The starting design is a nanobody that lies across a largely helical face of a globin from Oceanospirillum, touching it with all three CDR loops and part of its framework.

Target sequence: MTTEAKQDPRPYGTEDASFQAAGGEEGIKKLVDAFYKAMDTLPEAKRIRDMHDADLTVSADKLYRFLCGWLGGPTLFREKYGPIAIPRAHAHLDIGIAERDAWLLCMKEALKDQDYADDFKEYLMAQLFRPAEFCRTRD

Starting design: QVQLVESGGGLVQAGGSLRLSCAASGFTDDLDFSYWYRQAPGKEREWVAAIFSSGRYTEYADSVKGRFTISRDNAKNTVYLQMNSLKPEDTAVYYCYVLDSKSYWGQGTQVTVSA

Backbone model:
Amino acid sequence: MTTEAKQDPRPYGTEDASFQAAGGEEGIKKLVDAFYKAMDTLPEAKRIRDMHDADLTVSADKLYRFLCGWLGGPTLFREKYGPIAIPRAHAHLDIGIAERDAWLLCMKEALKDQDYADDFKEYLMAQLFRPAEFCRTRD
Amino acid sequence: QVQLVESGGGLVQAGGSLRLSCAASGFTDDLDFSYWYRQAPGKEREWVAAIFSSGRYTEYADSVKGRFTISRDNAKNTVYLQMNSLKPEDTAVYYCYVLDSKSYWGQGTQVTVSA
Repeated sequence: MTTEAKQDPRPYGTEDASFQAAGGEEGIKKLVDAFYKAMDTLPEAKRIRDMHDADLTVSADKLYRFLCGWLGGPTLFREKYGPIAIPRAHAHLDIGIAERDAWLLCMKEALKDQDYADDFKEYLMAQLFRPAEFCRTRD
Repeated sequence: QVQLVESGGGLVQAGGSLRLSCAASGFTDDLDFSYWYRQAPGKEREWVAAIFSSGRYTEYADSVKGRFTISRDNAKNTVYLQMNSLKPEDTAVYYCYVLDSKSYWGQGTQVTVSA
């Protein structure tokens, strides 16, 4: 499906264009569900999965709410959890290149299931590199 | 299975330039991420630059931004790192790295920048 992004002429990162390209709140919820399903199943993701509670409900809600605001939609994370402090929230975790990459692989896998434009999938992966890298606590 | 071969390393005077190449084959996914890393003697590997599959999106470490340019030629399956205004601090083994279906490392190429 290559035509939905063409109905919104705004570039990604402008106002809520990325939020709408991600399918709004419903689309981002589906993406996050697929992301954590990938974290449960990819062998490369075992270490980062083990850093999470057995119940992923809070982690998924946090990522969902973060992505909504980060993509230019409603600031749902701040409304429920307060200010975003991604590096500080991960400072106690042992996160190297392998863990950062496992996180990115989970998102890459989750994107395969989404009805997103191909250029948006590439944009999203490129933009998520920075917050993922910012969470590293070691090499 | 992805195979990566770096080339273009060498000895250069401070202020000079080098262009590194990473020839890649065996990609399995449409969405890959290619990177350059470097490792100086006695230090951990550090990220230098990233480029996504289309070549449209790039990112740089602060220490190289404005001096290094990552690019790719998809017809040749090759990623490049153009390194300008080189400093002795840039001396390291430079590694090509690809995140495809899993992570793949090249063998590395030595860059030495003399004062």

Every structure and binding outcome here is a computed prediction, with no measured affinity behind it. Residues are numbered sequentially along each chain, not by an antibody scheme.

In CDR1, Asp29 pairs with the target's Lys108 and Lys112. In CDR2, Phe52 and Tyr57 cover the target helix around Glu122, and Glu59 pairs with the target's Arg130. In CDR3, Leu99 rests on the target's Asp101, Leu104 and Leu105, while Phe33, Tyr35 and Trp47 of the binder gather around the target's Phe129. This design is the first baseline, the best so far against which each variant is judged.

The substitution p.Tyr57Asn replaces a CDR2 ring that lies against the target's Glu122, Tyr123 and Ala126. Introduce it and what you get is a predicted decline in binding. The variant has no reliable pose, so its contacts cannot be read. A short polar amide probably cannot cover the helix as a broad ring does.

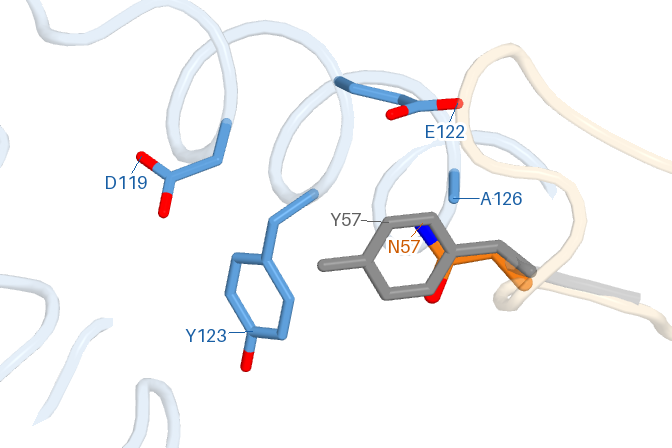
The p.Tyr57Asn variant laid onto the earlier pose near target Glu122, Tyr123 and Ala126, with the old side chain gray, the new one orange and target residues blue. These views use one predicted model apiece and draw its polar contacts as dashes; some don't hold up in repeat predictions, and the text doesn't count them.

Nearby, p.Phe52Asn changes a residue that packs against the target's Glu122 and Met125. Were the binder to take it on, the expected result would be a loss of binding. Again no convincing placement emerges. Methionine and the carbon stem of glutamate offer a nonpolar surface, which asparagine is likely too small and polar to match.

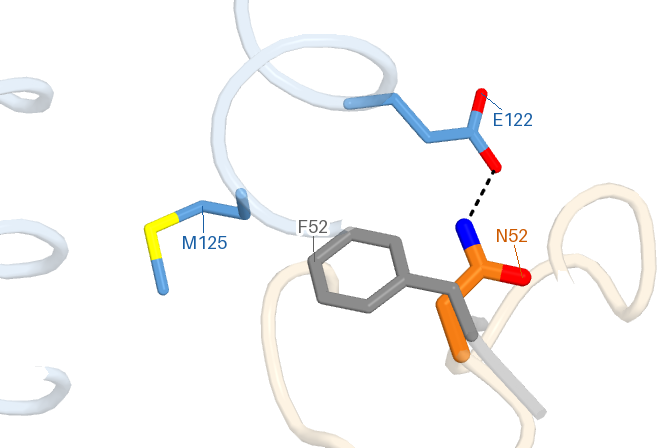
The p.Phe52Asn substitution beside target Glu122 and Met125.

The next variant combines p.Phe52Leu, at that same contact, with p.Asp100Ile, at a CDR3 residue whose backbone hydrogen-bonds to the target's Lys108. It would seem that the pair leaves predicted affinity lower. The pose is uncertain, and this variant cannot apportion the loss between the substitutions.

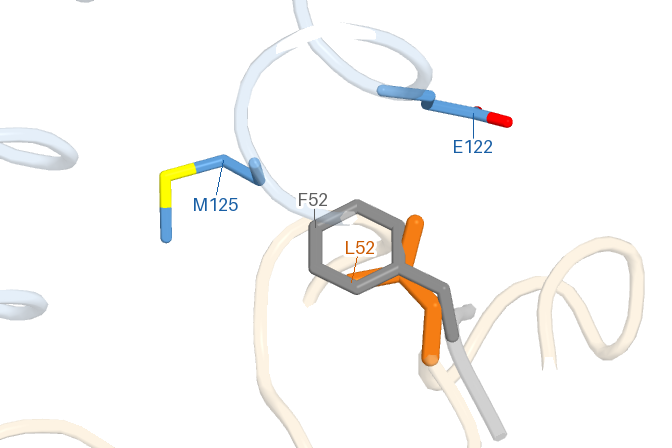
The p.Phe52Leu substitution of the paired variant, with target Glu122 and Met125.

Taken alone, p.Phe52Leu exchanges the ring on the target's Glu122 and Met125 for a branched aliphatic group. It renders the binder less potent in the prediction, again without a dependable pose. Leucine is thus enough to cause a loss, and the effect of isoleucine at binder position 100 remains unknown. Since asparagine and leucine both fall short, position 52 appears to need the size or flat face of a ring, beyond mere hydrophobicity.

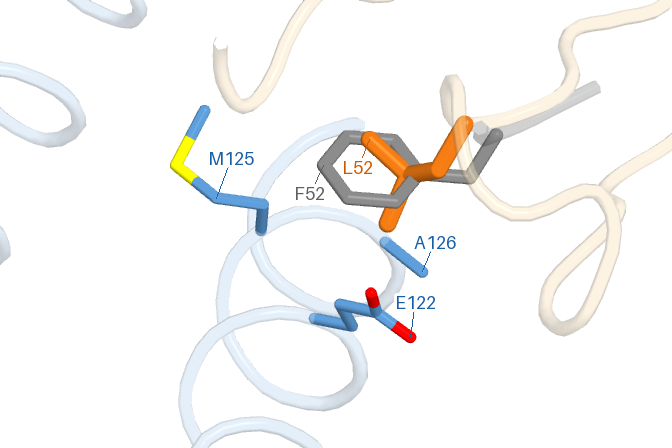
The p.Phe52Leu substitution alone, with target Glu122, Met125 and Ala126.

In CDR3, p.Tyr97Lys replaces a tyrosine that packs against and hydrogen-bonds to the target's Asp101. In simulations of the complex, this variant is predicted to bind more favorably than the baseline, and it takes its place. Lys97 forms a salt bridge with that aspartate, although it also comes near the target's like-charged Arg100. The binder's Ser103 gains a hydrogen bond to target Asp101, and its Trp47 reaches target Arg130. The new charge pairing plausibly outweighs the nearby repulsion.

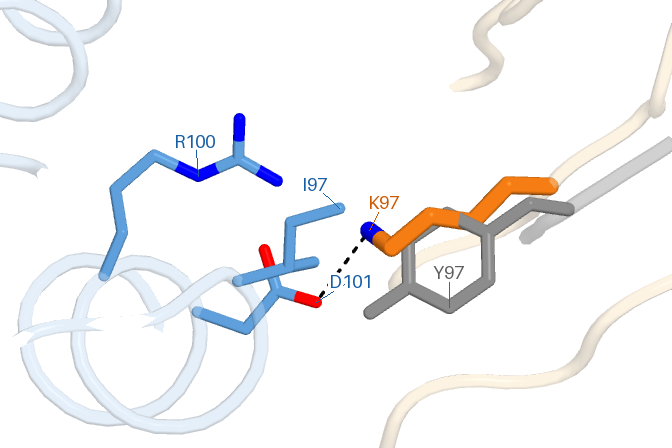
The p.Tyr97Lys substitution among target Ile97, Arg100 and Asp101.

In CDR1, p.Asp32Tyr alters a residue that only grazes the target's Lys108. Versus the baseline, it is predicted to bind about equally well, and it is not kept. Tyrosine is just as marginal a contact, and the binder's Leu99 loses a backbone hydrogen bond to that lysine. The ring seems to find nothing to settle against.

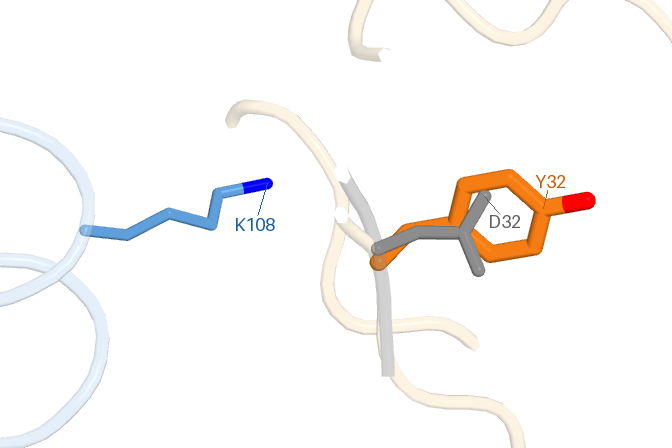
The p.Asp32Tyr substitution near target Lys108.

One position earlier, p.Leu31Thr shortens a residue that packs against the target's Lys108 and Glu122 and hydrogen-bonds to the former through its backbone. Introduce it and the computed binding declines. Threonine hardly reaches Lys108. The binder's Asp100 gains a salt bridge to that lysine, but its Asp29 loses both packing there and the bridge to target Lys112, and its Leu99 loses the backbone bond. Leucine's nonpolar reach probably helps seat the whole loop.

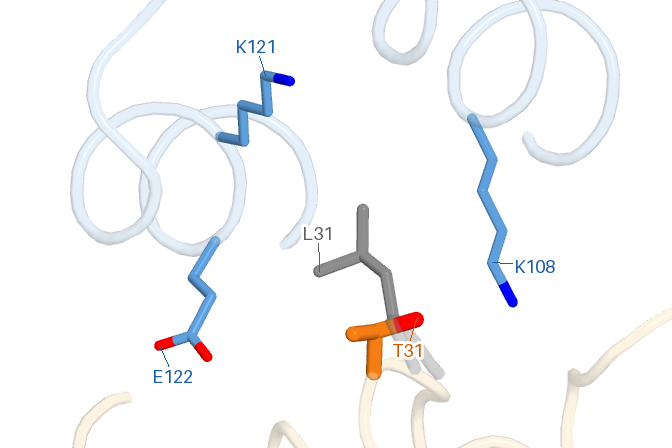
The p.Leu31Thr substitution with target Lys108, Lys121 and Glu122.

The substitutions p.Asp32Pro and p.Leu99Met come together. Asp32 skims the target's Lys108, while Leu99 bonds to it through the backbone and rests on target Asp101, Leu104 and Leu105. Were the binder to adopt both, the predicted result would be weaker binding. Proline remains peripheral, and methionine keeps the packing but loses the hydrogen bond. The binder's Leu31 and Asp100 also lose contacts with Lys108, and its Trp105 leaves target Ile97. Proline's rigidity or methionine's different shape could have shifted the loops, but the two effects cannot be separated.

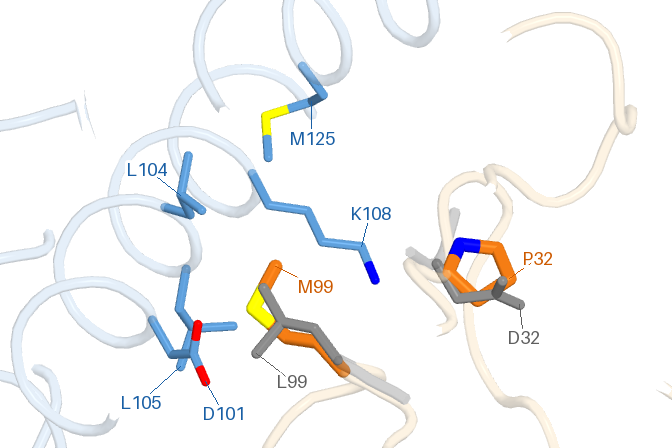
The p.Leu99Met and p.Asp32Pro substitutions with target Asp101, Leu104, Leu105 and Lys108.

Another pair is p.Phe33Ile with p.Arg56Lys. In the baseline, Phe33 packs against the target's Met125 and Ala126, and Arg56 only brushes the target's Asp119. It would seem that together they leave predicted affinity higher, and both pass into the baseline. Ile33 lightly touches target Leu104 and Met125, and Lys56 has no lasting contact.

The gains lie elsewhere: the binder's Tyr35 hydrogen-bonds to target Asp101, its Trp47 packs on Glu133, and its Phe52 reaches Phe129. Some contacts with target Lys108 and Arg130 are given up. A smaller residue at position 33 may let its neighbors settle closer, though neither substitution can be credited alone.

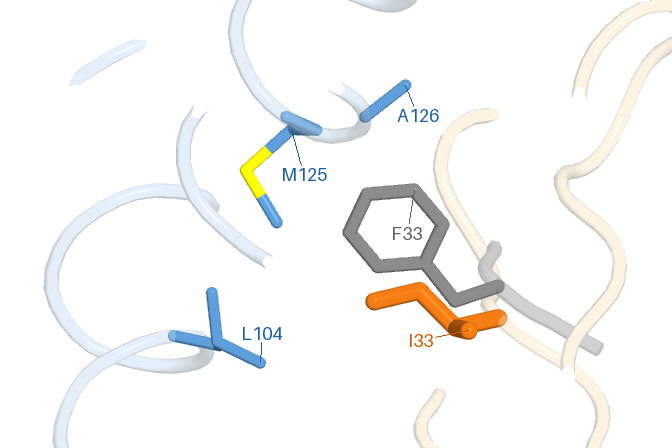
The p.Phe33Ile substitution with target Leu104, Met125 and Ala126.

The following variant joins p.Ser34Met, at a residue with no persistent target contact, to p.Lys97Tyr, which reverts the lysine paired with the target's Asp101. The combination renders the binder less potent in the model. Met34 stays out of contact, Tyr97 scarcely meets the aspartate, and the binder's Lys102 leaves the target's Glu44. This agrees with the earlier preference for lysine at position 97, although methionine may contribute to the loss.

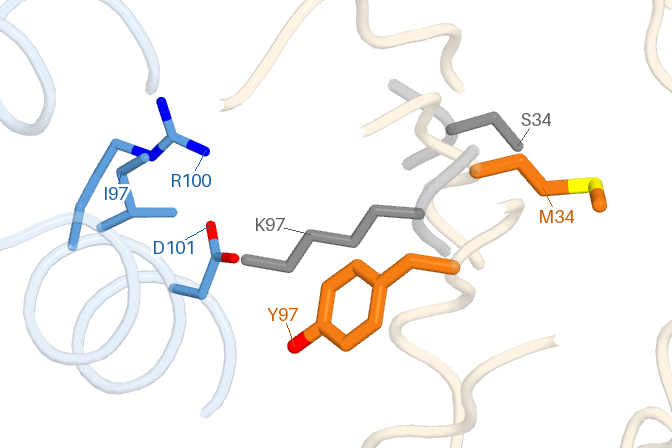
The p.Lys97Tyr and p.Ser34Met substitutions, with target Ile97, Arg100 and Asp101.

On the updated baseline, p.Asp32Tyr is tried again, with the aspartate still at the fringe of the target's Lys108. In simulations, the variant is expected to bind about as favorably as the baseline, and it is set aside. Tyrosine again makes only glancing contact. The binder's Leu31 gains packing on target Met125, while its Ser53 loses a hydrogen bond to target Glu122, changes that may roughly cancel.

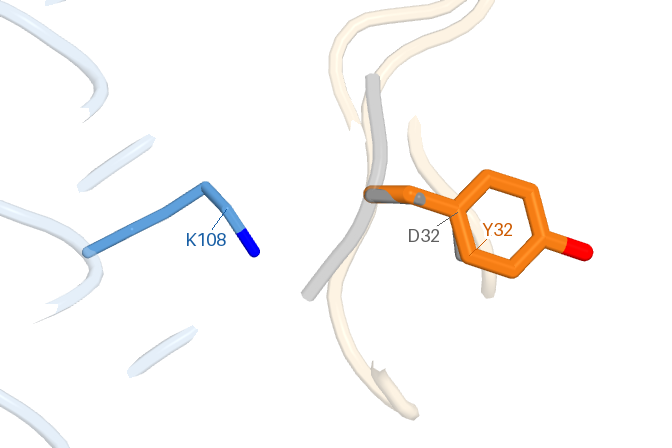
The p.Asp32Tyr substitution on the updated baseline, near target Lys108.

The substitution p.Ala50Tyr enlarges a small CDR2 residue that sits against the target's Phe129. Versus the baseline, it is predicted to bind worse. Tyrosine still packs on Phe129, but the binder's Trp47 loses both that ring and target Glu133. The hydrogen bond from binder Tyr35 to target Asp101 also goes, though Ser103 gains one. The added bulk likely displaces neighbors that already serve this patch.

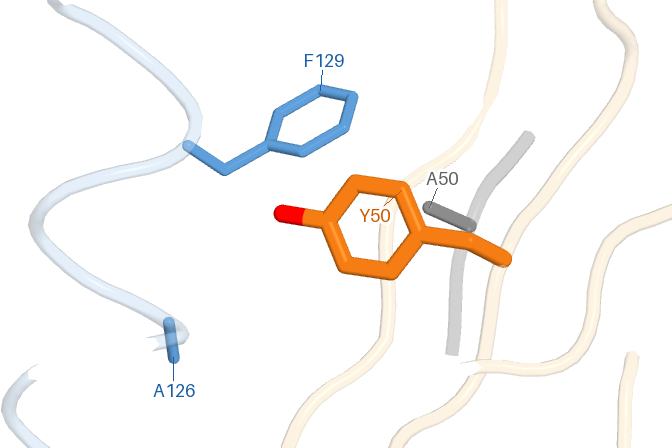
The p.Ala50Tyr substitution beside target Ala126 and Phe129.

With p.Tyr57Ala, the ring covering the target's Glu122, Tyr123 and Ala126 is cut back to a methyl group. Introduce it and what you get is a large predicted decline in binding. Alanine retains only a faint touch on Ala126, and the binder's Leu31 and Ser53 lose contacts with Glu122. At the target's Glu44, a hydrogen bond from binder Ser103 replaces packing by Lys102. Together with the asparagine result, this suggests that the ring's broad surface anchors CDR2.

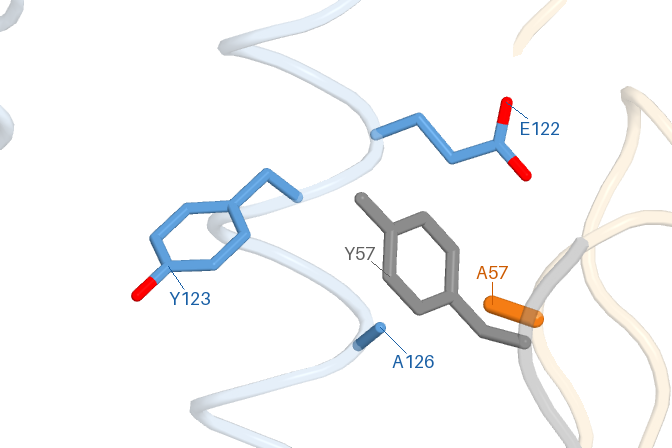
The p.Tyr57Ala substitution with target Glu122, Tyr123 and Ala126.

The substitution p.Ile33Tyr puts a ring where isoleucine lightly meets the target's Leu104 and Met125. Were the binder to take it on, the expected result would be a severe loss of binding. No trustworthy pose is found. Phenylalanine was accommodated here earlier, so size alone is an incomplete explanation. Tyrosine's hydroxyl may add too much length, or bring a polar group into a nonpolar spot.

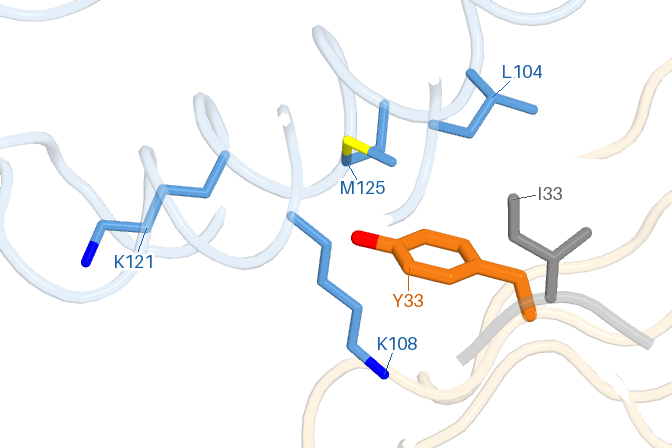
The p.Ile33Tyr substitution among target Leu104, Lys108, Lys121 and Met125.

In CDR3, p.Ser103Arg replaces a serine in slight contact with the target's Asp101. It would seem to leave predicted affinity higher, and it is carried forward. The arginine itself holds no steady contact with the target. Instead, the binder's Asp32 and Asp100 form salt bridges with target Lys108, and its Asp29 packs there again. Meanwhile, binder Lys97 loses its bridge to target Asp101, and Lys102 leaves target Glu44. The benefit appears indirect, perhaps a repositioning of the loops, and the contacts do not reveal how arginine causes it.

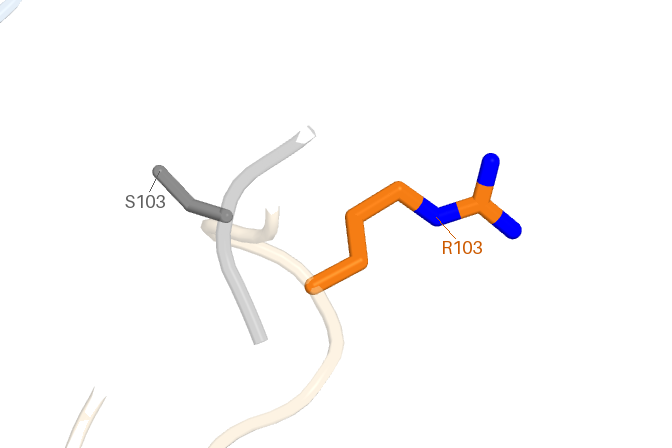
The p.Ser103Arg substitution, with the old binder laid onto the new pose and no target residue close enough to be drawn.

This variant is the best overall, carrying p.Phe33Ile, p.Arg56Lys, p.Tyr97Lys and p.Ser103Arg. It is predicted to bind far better than the starting design, with a confidently modelled interface.

Final design: QVQLVESGGGLVQAGGSLRLSCAASGFTDDLDISYWYRQAPGKEREWVAAIFSSGKYTEYADSVKGRFTISRDNAKNTVYLQMNSLKPEDTAVYYCKVLDSKRYWGQGTQVTVSA

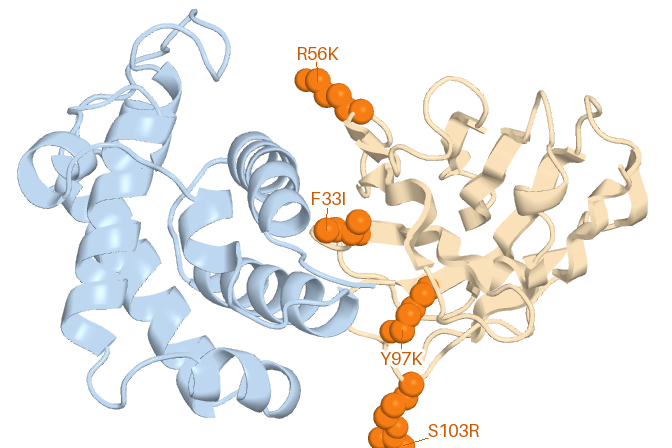
The whole final complex, with the target pale blue, the binder pale orange and side chains that differ from the start as orange spheres.

The predictions favor a binder that covers the target helix from Glu122 to Phe129 with aromatic rings, Phe52 and Tyr57, supported by hydrogen bonds from its Ser53 and Ser54 to Glu122. Around target Phe129, they favor a small residue at binder position 50, leaving room for Tyr35 and Trp47. The binder's Leu31 and Leu99 supply nonpolar packing, the former on target Lys108 and Lys121 and the latter on Leu104 and Leu105.

Acidic binder residues suit the target's positive charges: Asp29, Asp32 and Asp100 meet Lys108, and Glu59 meets Arg130, although Asp32 proved replaceable in earlier baselines. The target's Asp101 takes hydrogen bonds from binder Tyr35 and Tyr37. Lysine at binder position 97 and arginine at 103 are favored too, though neither holds a steady contact in the final model. What the predictions discourage is removing the rings at binder positions 52 and 57, shortening Leu31, or placing tyrosine at 33 or 50.